The starting design was an antibody Fv lying across the helices of a PadR family transcriptional regulator from Candidatus Saccharibacteria, with both chains engaged.

Target: MELNSQLLKGVLDGGILLAISARGELYGYELCSALATYGFDTVRSGSIYPALLRLERDGHIDSVLRSSPVGPDRKYYRITEKGIEYMQQFIEFWESMNQSINQLIREVQ

Starting design: VH: QVQLVQSGGGLVKPGGSLRLSCAASGFTVREYDFSWIRQAPGKGLEWVSDITAPGGRPEYADFVKGRLTISRDNVKNSMYLHMNSLRVEDTAVYYCARHDVGDEVWGQGTLVTVSA VL: EIVMTQSPGTLSLSPGETATLSCRASQMVGSDNVAWYQQRRGQAPRLLIYGGDYRATDTPDRFRGSGSGTDFILTISRLEPEDFAVYYCQYDDFDPATFGQGTKLEIK

Predicted structure:
Amino acid sequence: MELNSQLLKGVLDGGILLAISARGELYGYELCSALATYGFDTVRSGSIYPALLRLERDGHIDSVLRSSPVGPDRKYYRITEKGIEYMQQFIEFWESMNQSINQLIREVQ
Amino acid sequence: QVQLVQSGGGLVKPGGSLRLSCAASGFTVREYDFSWIRQAPGKGLEWVSDITAPGGRPEYADFVKGRLTISRDNVKNSMYLHMNSLRVEDTAVYYCARHDVGDEVWGQGTLVTVSA
Amino acid sequence: EIVMTQSPGTLSLSPGETATLSCRASQMVGSDNVAWYQQRRGQAPRLLIYGGDYRATDTPDRFRGSGSGTDFILTISRLEPEDFAVYYCQYDDFDPATFGQGTKLEIK
């Protein structure tokens, strides 16, 4: 597994919550497209879909099925109140970790 | 009706090339991730390659890296597997598959036979 | 790389019985990343179970996925004639997808 993939695995759930919160309701394609604009373009559906299942199972997102005139019904994902709390915890942890890592980086330079 | 129709297989000599096609109907290929999976005669399933939507970076199994290329053609609403430097061990039925959460669409498979 | 090892290789049962198919991962994996496929003779594979225990579209409720860590189980209750096929487990995450080698469920 590449280093980039290992790091992305650790932040993917938080990234998904941030994207849904920033963009509102999203179905699969729109979510993948949104994530790609933030540099998540190497994340496979094999990683995104399990993360969505985990987030939904844990109550951080929910979904609604909507009909489509040109294809299969589409599952739209929405962040929940519990999901917002989890997202805020992720943001706080990320900021703390980022400070710690940047401090170490400066010591190497 | 949602389906994938495959074509382009056949018999080829070692070192040869083929292009496998996977034509979609009932949905737009641009919106979905796709994979190629192969199955040698009498053997199990083996992942070959995938490509993420929208137009994401392709990934390849180590045993095919450098020899096979997956591509997406949104105009023709089709997926392709470009196969070069084929070896006898590449003999298999090749399936294309469209991925979605809990709902997959598979093509019917196309046989590639690599024989001297 | 994660290796998925299925057992048994072949399972011989009669209609009406319950089949238990095992899949072992070479290291601990998230059950959300485990899927099961059915392949009837002469057909393309079909997704049965995803996310460890969710049934895919049109999967009968007699099919049940379970397990965690390294050990995953597909249980097929009240076997029907159409259930006699080959079954594959799959792991798919950031690493490339890997399939188990398959378990053939055959009529006794």

Every structure and binding effect here came from computation, not measurement. Binder residues carry H: or L: for the heavy or light chain, target residues have no prefix, and numbering is sequential along each chain.

H:D50 and L:D92 formed salt bridges with R44, L:D32 and L:D53 with R57, and H:E31 with R74. L:F94 nestled among residues including L8 and L12, while H:V101 rested on Y49.

The first design combined H:D100->F, at an aspartate grazing Y49, with L:D32->R, at a salt bridge to R57. With both substitutions, binding was expected to decrease relative to the start. No reliable placement emerged. An arginine facing R57 would plausibly be repelled, though either change could be responsible.

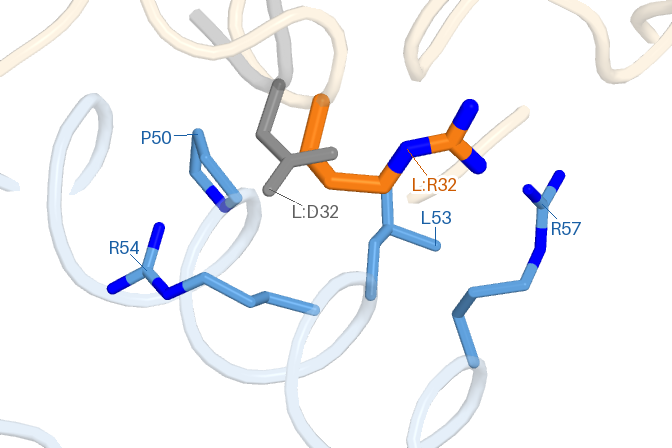
L:D32->R near P50, L53, R54 and R57, with the old side chain gray, the new one orange and target residues blue. Each close-up shows one of several predicted models, with close polar atoms joined by dashes; the description keeps to bonds found in a majority of the models.

H:R30->W replaced a hydrogen-bond partner of Y29, and L:P96->Y a proline just reaching R44. This mutant was predicted to bind much like the start, still the current lead. Each aromatic only brushed the same neighbor, apparently finding little surface to bury.

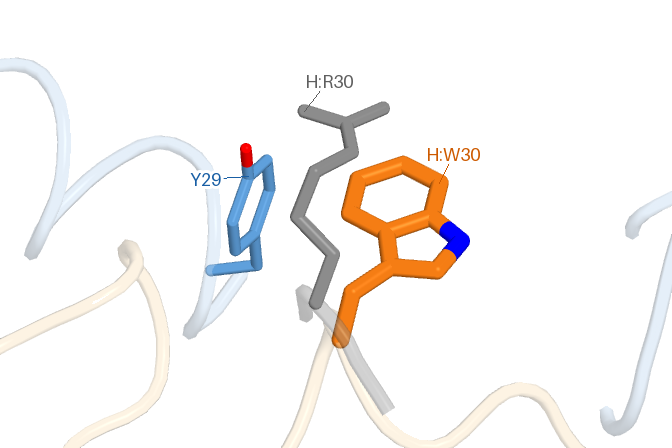
H:R30->W beside Y29.

H:P54->W changed a CDR-H2 proline lying against S33. The modelled binder held the target about as firmly as the current lead. Tryptophan spread over C32, S33, S45 and I48, but the broader contact brought no clear gain and was not kept.

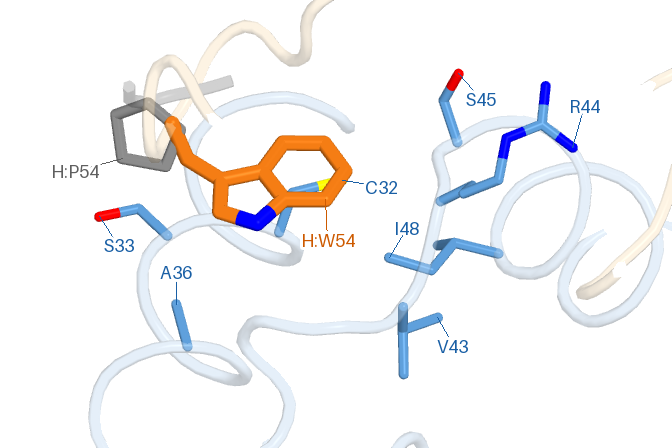
H:P54->W with C32, S33, S45 and I48 among its neighbors.

Next came H:T52->M, at the edge of R44 and S45, and H:V101->L, on Y49. Binding was expected to stay level with the current lead, which remained the start. Methionine settled against R44 and S45, and leucine extended to L53, suggesting that extra packing here was worth little.

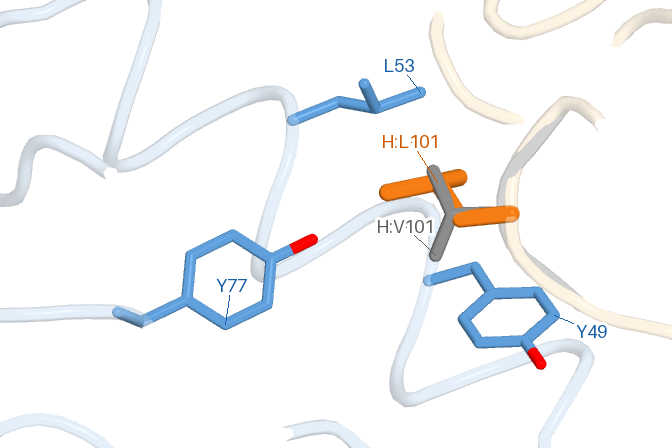
H:V101->L near Y49, L53 and Y77.

One design joined H:D33->Y, H:D50->Q, H:D100->V and L:G51->Q. The original residues, respectively, hydrogen-bonded to S45, paired with R44, skimmed Y49 and offered a backbone hydrogen bond to R57. The mutant was predicted to bind far less avidly than the current lead. Its position was uncertain; lost acidic partners and added bulk are both plausible causes.

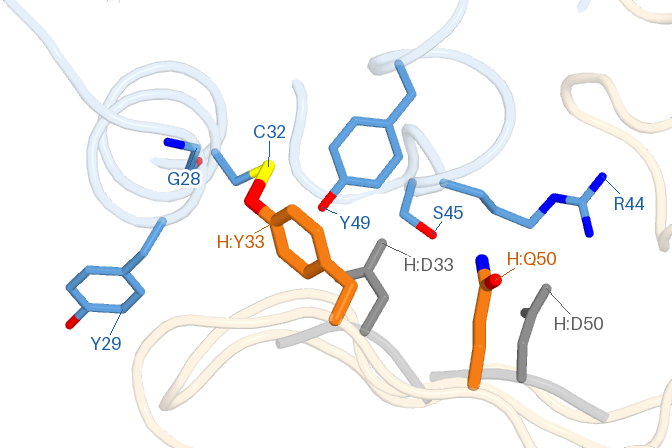
H:D33->Y and H:D50->Q with Y29, C32, R44, S45 and Y49 nearby.

H:D100->T and L:G51->Q revisited two of those sites, alongside L:Y54->W and L:D93->S. The tyrosine had leaned on L53 and hydrogen-bonded to R57, while L:D93 had paired with K9 and bonded through its backbone to R44 and S47. The binder was computed to hold less firmly than the current lead. Without a dependable complex, the loss could not be traced to any contact.

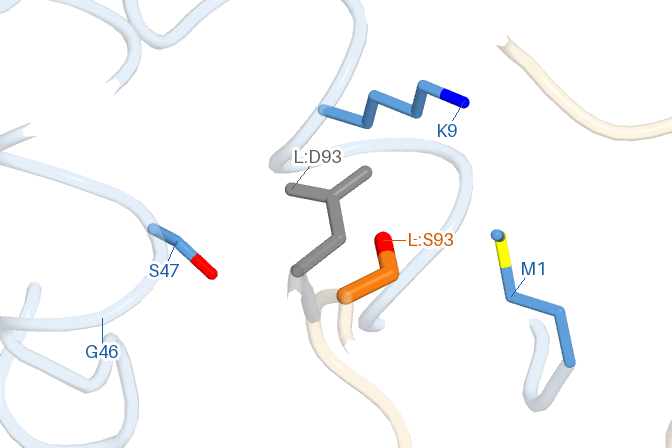
L:D93->S near M1, K9, G46 and S47.

H:P54->A and L:P96->G replaced the prolines against S33 and at the fringe of R44. Binding was expected to increase, and this design became the current lead. Alanine now lay against C32, L:D95 hydrogen-bonded to S5, and L:D32 met P50. Removing the rings may have let the loops settle, although neither substitution was tried alone on this background.

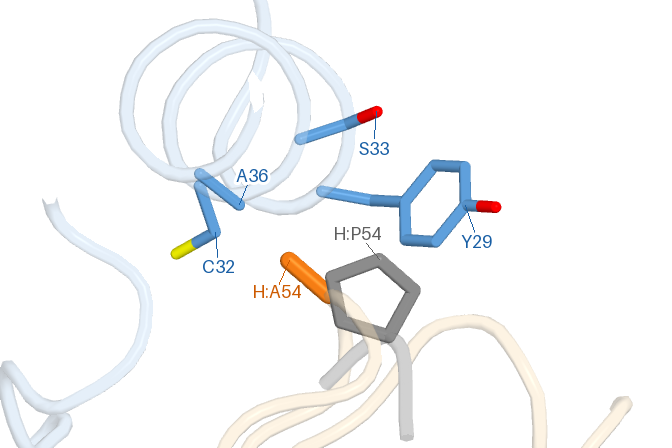
H:P54->A near Y29, C32, S33 and A36.

H:D50->I and L:D32->Q neutralized aspartates paired with R44 and R57, respectively. The mutant was predicted to bind less avidly than the current lead. Isoleucine still touched R44 and glutamine stayed on P50 and R54, but both salt bridges disappeared, as did the bond from L:G51 to R57. Packing apparently could not replace charge pairing.

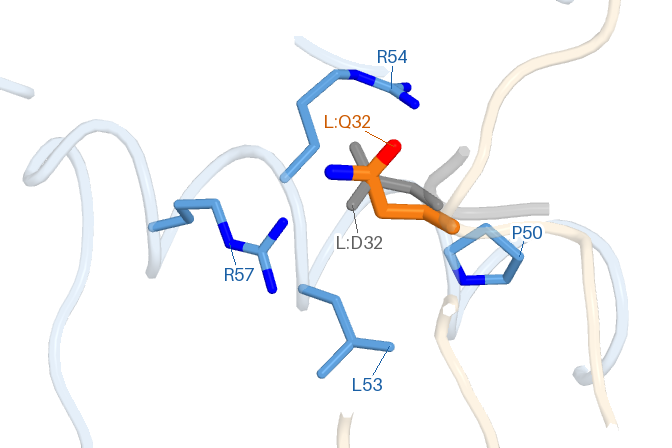
L:D32->Q beside P50, L53, R54 and R57.

H:A53->G removed a CDR-H2 methyl group at a residue resting on Y29. The modelled binder held the target far more firmly and became the current lead. Glycine itself only skimmed Y29, C32 and S33, but the backbones of H:R30 and H:E31 gained hydrogen bonds to Y29 and Y27. Some contacts went, including H:R57 on T42. Extra room or backbone freedom probably let the neighboring loop seat better.

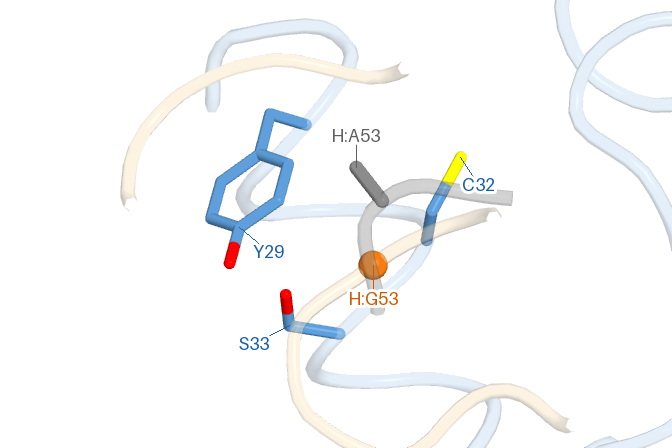
H:A53->G near Y29, C32 and S33.

H:A54->P restored proline where the alanine backbone now hydrogen-bonded to Y29 and S33. Binding was expected to fall sharply relative to the current lead. Proline touched both residues but bonded to neither, consistent with its missing amide hydrogen and restricted backbone. Since tryptophan had earlier only matched proline, small size probably mattered too.

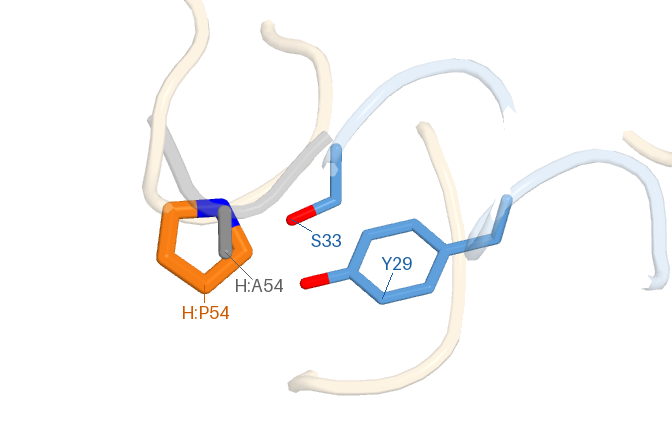
H:A54->P beside Y29 and S33.

Another design combined H:T28->I and H:V29->F, at CDR-H1 positions without lasting target contact, with H:G55->T, bordering A36 and D41, and L:A97->M, bordering R44. It was predicted to bind more avidly, and all four substitutions passed into the current lead. Isoleucine lay against P69, and the H:E31 side chain engaged Y27 and Y29. Phenylalanine found no steady partner, and the other two remained peripheral. The hydrophobic contact with P69 is a reasonable explanation, but was never isolated.

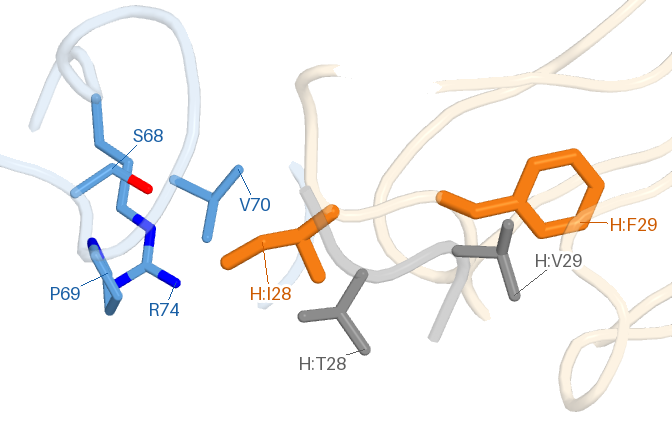
H:T28->I and H:V29->F near S68, P69, V70 and R74.

L:A56->Y altered a CDR-L2 residue standing clear of the target. The binder was computed to hold about as firmly, leaving the current lead unchanged. Tyrosine made no stable contact either, presumably being too distant.

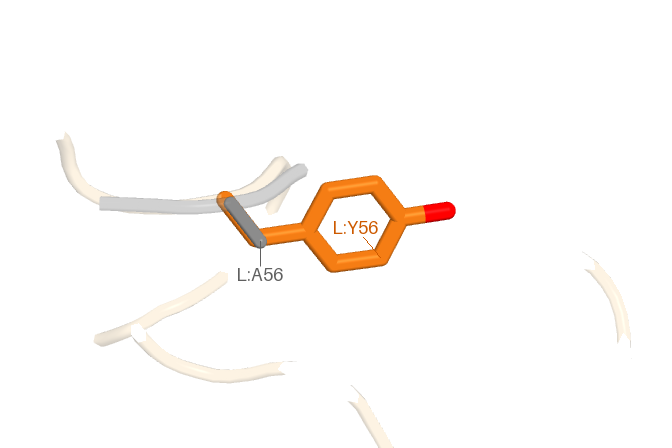
L:A56->Y, with no target residue close enough to draw.

L:G51->L put a side chain on the glycine whose backbone bonded to R57. Binding was expected to drop far below that of the current lead. Leucine pressed against P50 and L53, but that hydrogen bond was lost. Bulk here probably displaced the loop from R57, which would also fit both earlier designs containing L:G51->Q.

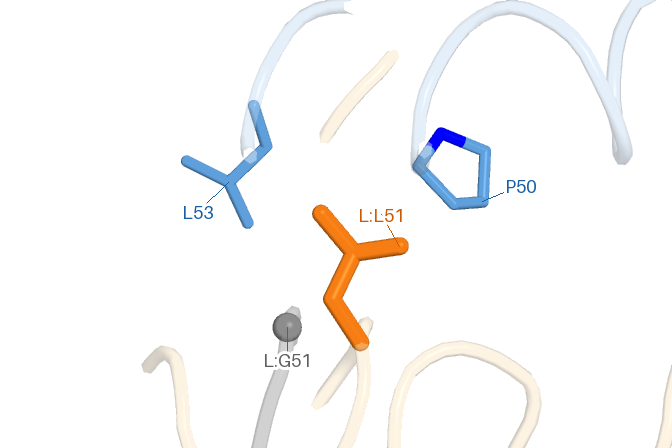
L:G51->L beside P50 and L53.

H:G26->S changed a CDR-H1 glycine lightly touching the target loop at V70, G71 and P72. The mutant was predicted to bind less avidly than the current lead. Serine made no persistent contact, and H:D33 lost part of its hold on S45. Glycine may permit a loop shape that other residues disfavor.

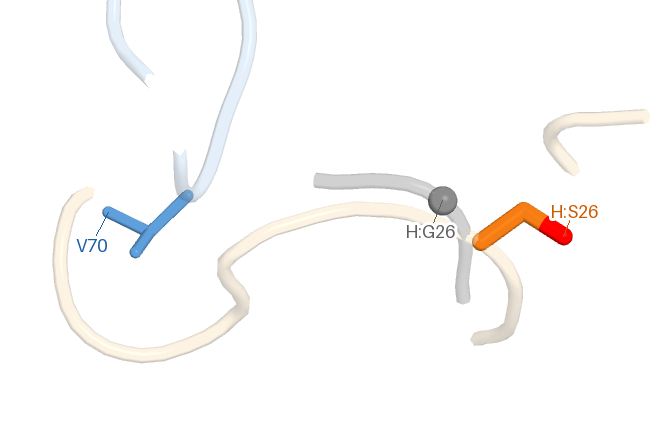
H:G26->S near V70.

H:H99->S replaced a histidine grazing S45 and Y49, and L:D93->Y an aspartate whose backbone now bonded to R44 and G46. The modelled binder held less firmly than the current lead. Serine fell out of contact, while tyrosine lay on K9 and kept the R44 bond but not the one to G46. H:D33 also loosened from S45. Either substitution might have unsettled this stretch.

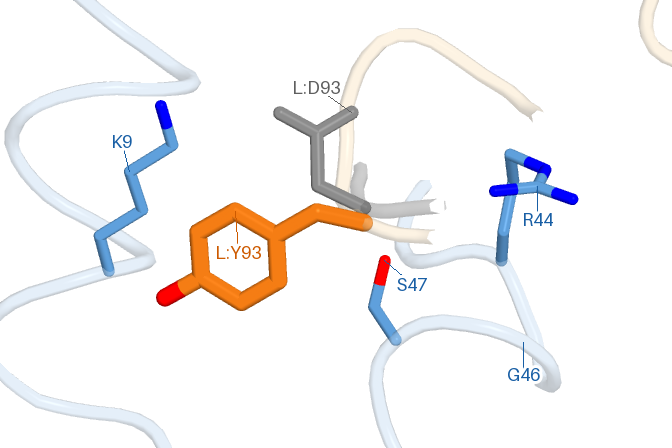
L:D93->Y near K9, R44, G46 and S47.

H:G26->F and H:G53->R replaced the glycines bordering the V70 loop and Y29. Binding was expected to decrease greatly relative to the current lead. Phenylalanine found no stable partner. Arginine reached Y29 and C32 and hydrogen-bonded to Y49, but H:A54 left Y29 and L:D93 lost G46. Crowding at H:53 would fit the earlier preference for glycine over alanine, though H:G26->F may have contributed.

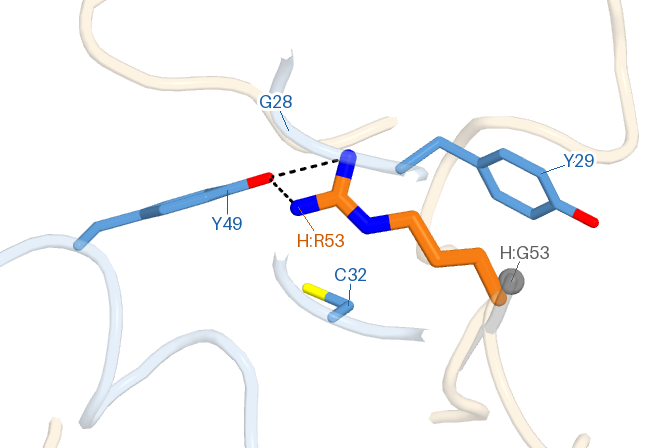
H:G53->R among G28, Y29, C32 and Y49.

L:D93->Q changed only the CDR-L3 aspartate bonded to R44 and G46. The mutant was predicted to bind less avidly than the current lead. Like tyrosine, glutamine retained the backbone bond to R44 and lost that to G46. A short acidic side chain may support the local backbone shape and suit the nearby K9.

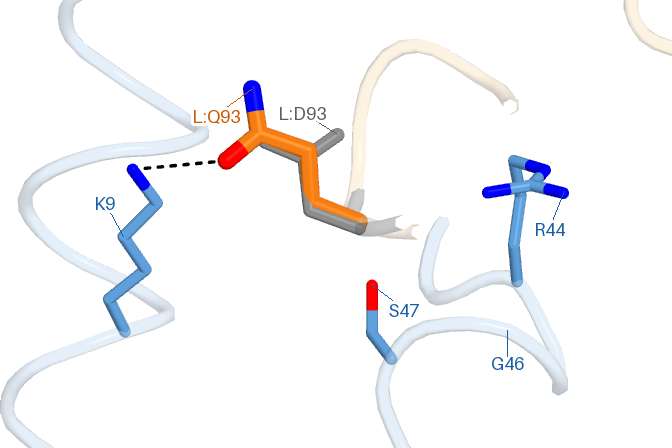
L:D93->Q beside K9, R44, G46 and S47.

The best design overall carried H:T28->I, H:V29->F, H:A53->G, H:P54->A, H:G55->T, L:P96->G and L:A97->M. Its interface was modelled with confidence, and its predicted binding was far stronger than the start's.

Final design: VH: QVQLVQSGGGLVKPGGSLRLSCAASGFIFREYDFSWIRQAPGKGLEWVSDITGATGRPEYADFVKGRLTISRDNVKNSMYLHMNSLRVEDTAVYYCARHDVGDEVWGQGTLVTVSA VL: EIVMTQSPGTLSLSPGETATLSCRASQMVGSDNVAWYQQRRGQAPRLLIYGGDYRATDTPDRFRGSGSGTDFILTISRLEPEDFAVYYCQYDDFDGMTFGQGTKLEIK

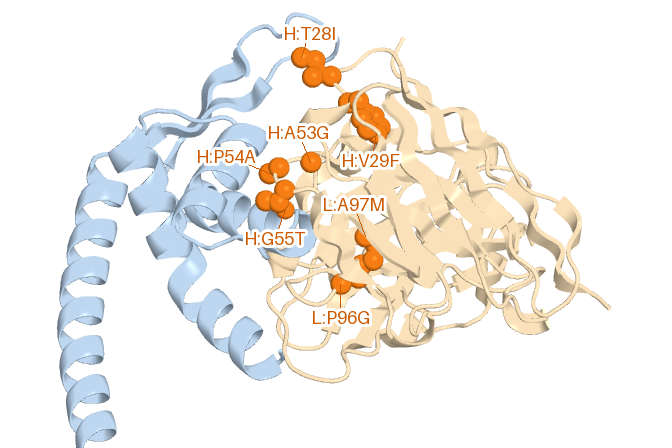
The final complex, with the target pale blue, the binder pale orange and side chains that differ from the start as orange spheres.

Against this target, the predictions favored acidic side chains facing the arginines: H:D50 and L:D92 at R44, L:D32 and L:D53 at R57, and H:E31 at R74, with H:D33 on S45 and L:D93 at G46. Hydrophobic contact came from L:F94 near L8 and L12, L:Y50 and L:Y54 on L53, H:V101 on Y49 and H:I28 on P69, although most of these roles were not tested individually. The clearest preferences were for small residues that seemed to let backbone approach the target: glycine at H:53, L:51 and H:26, and alanine at H:54. The predictions argued against enlarging those glycines, returning proline to H:54 or removing interface aspartates, and larger side chains that merely touched more of the target generally gained nothing.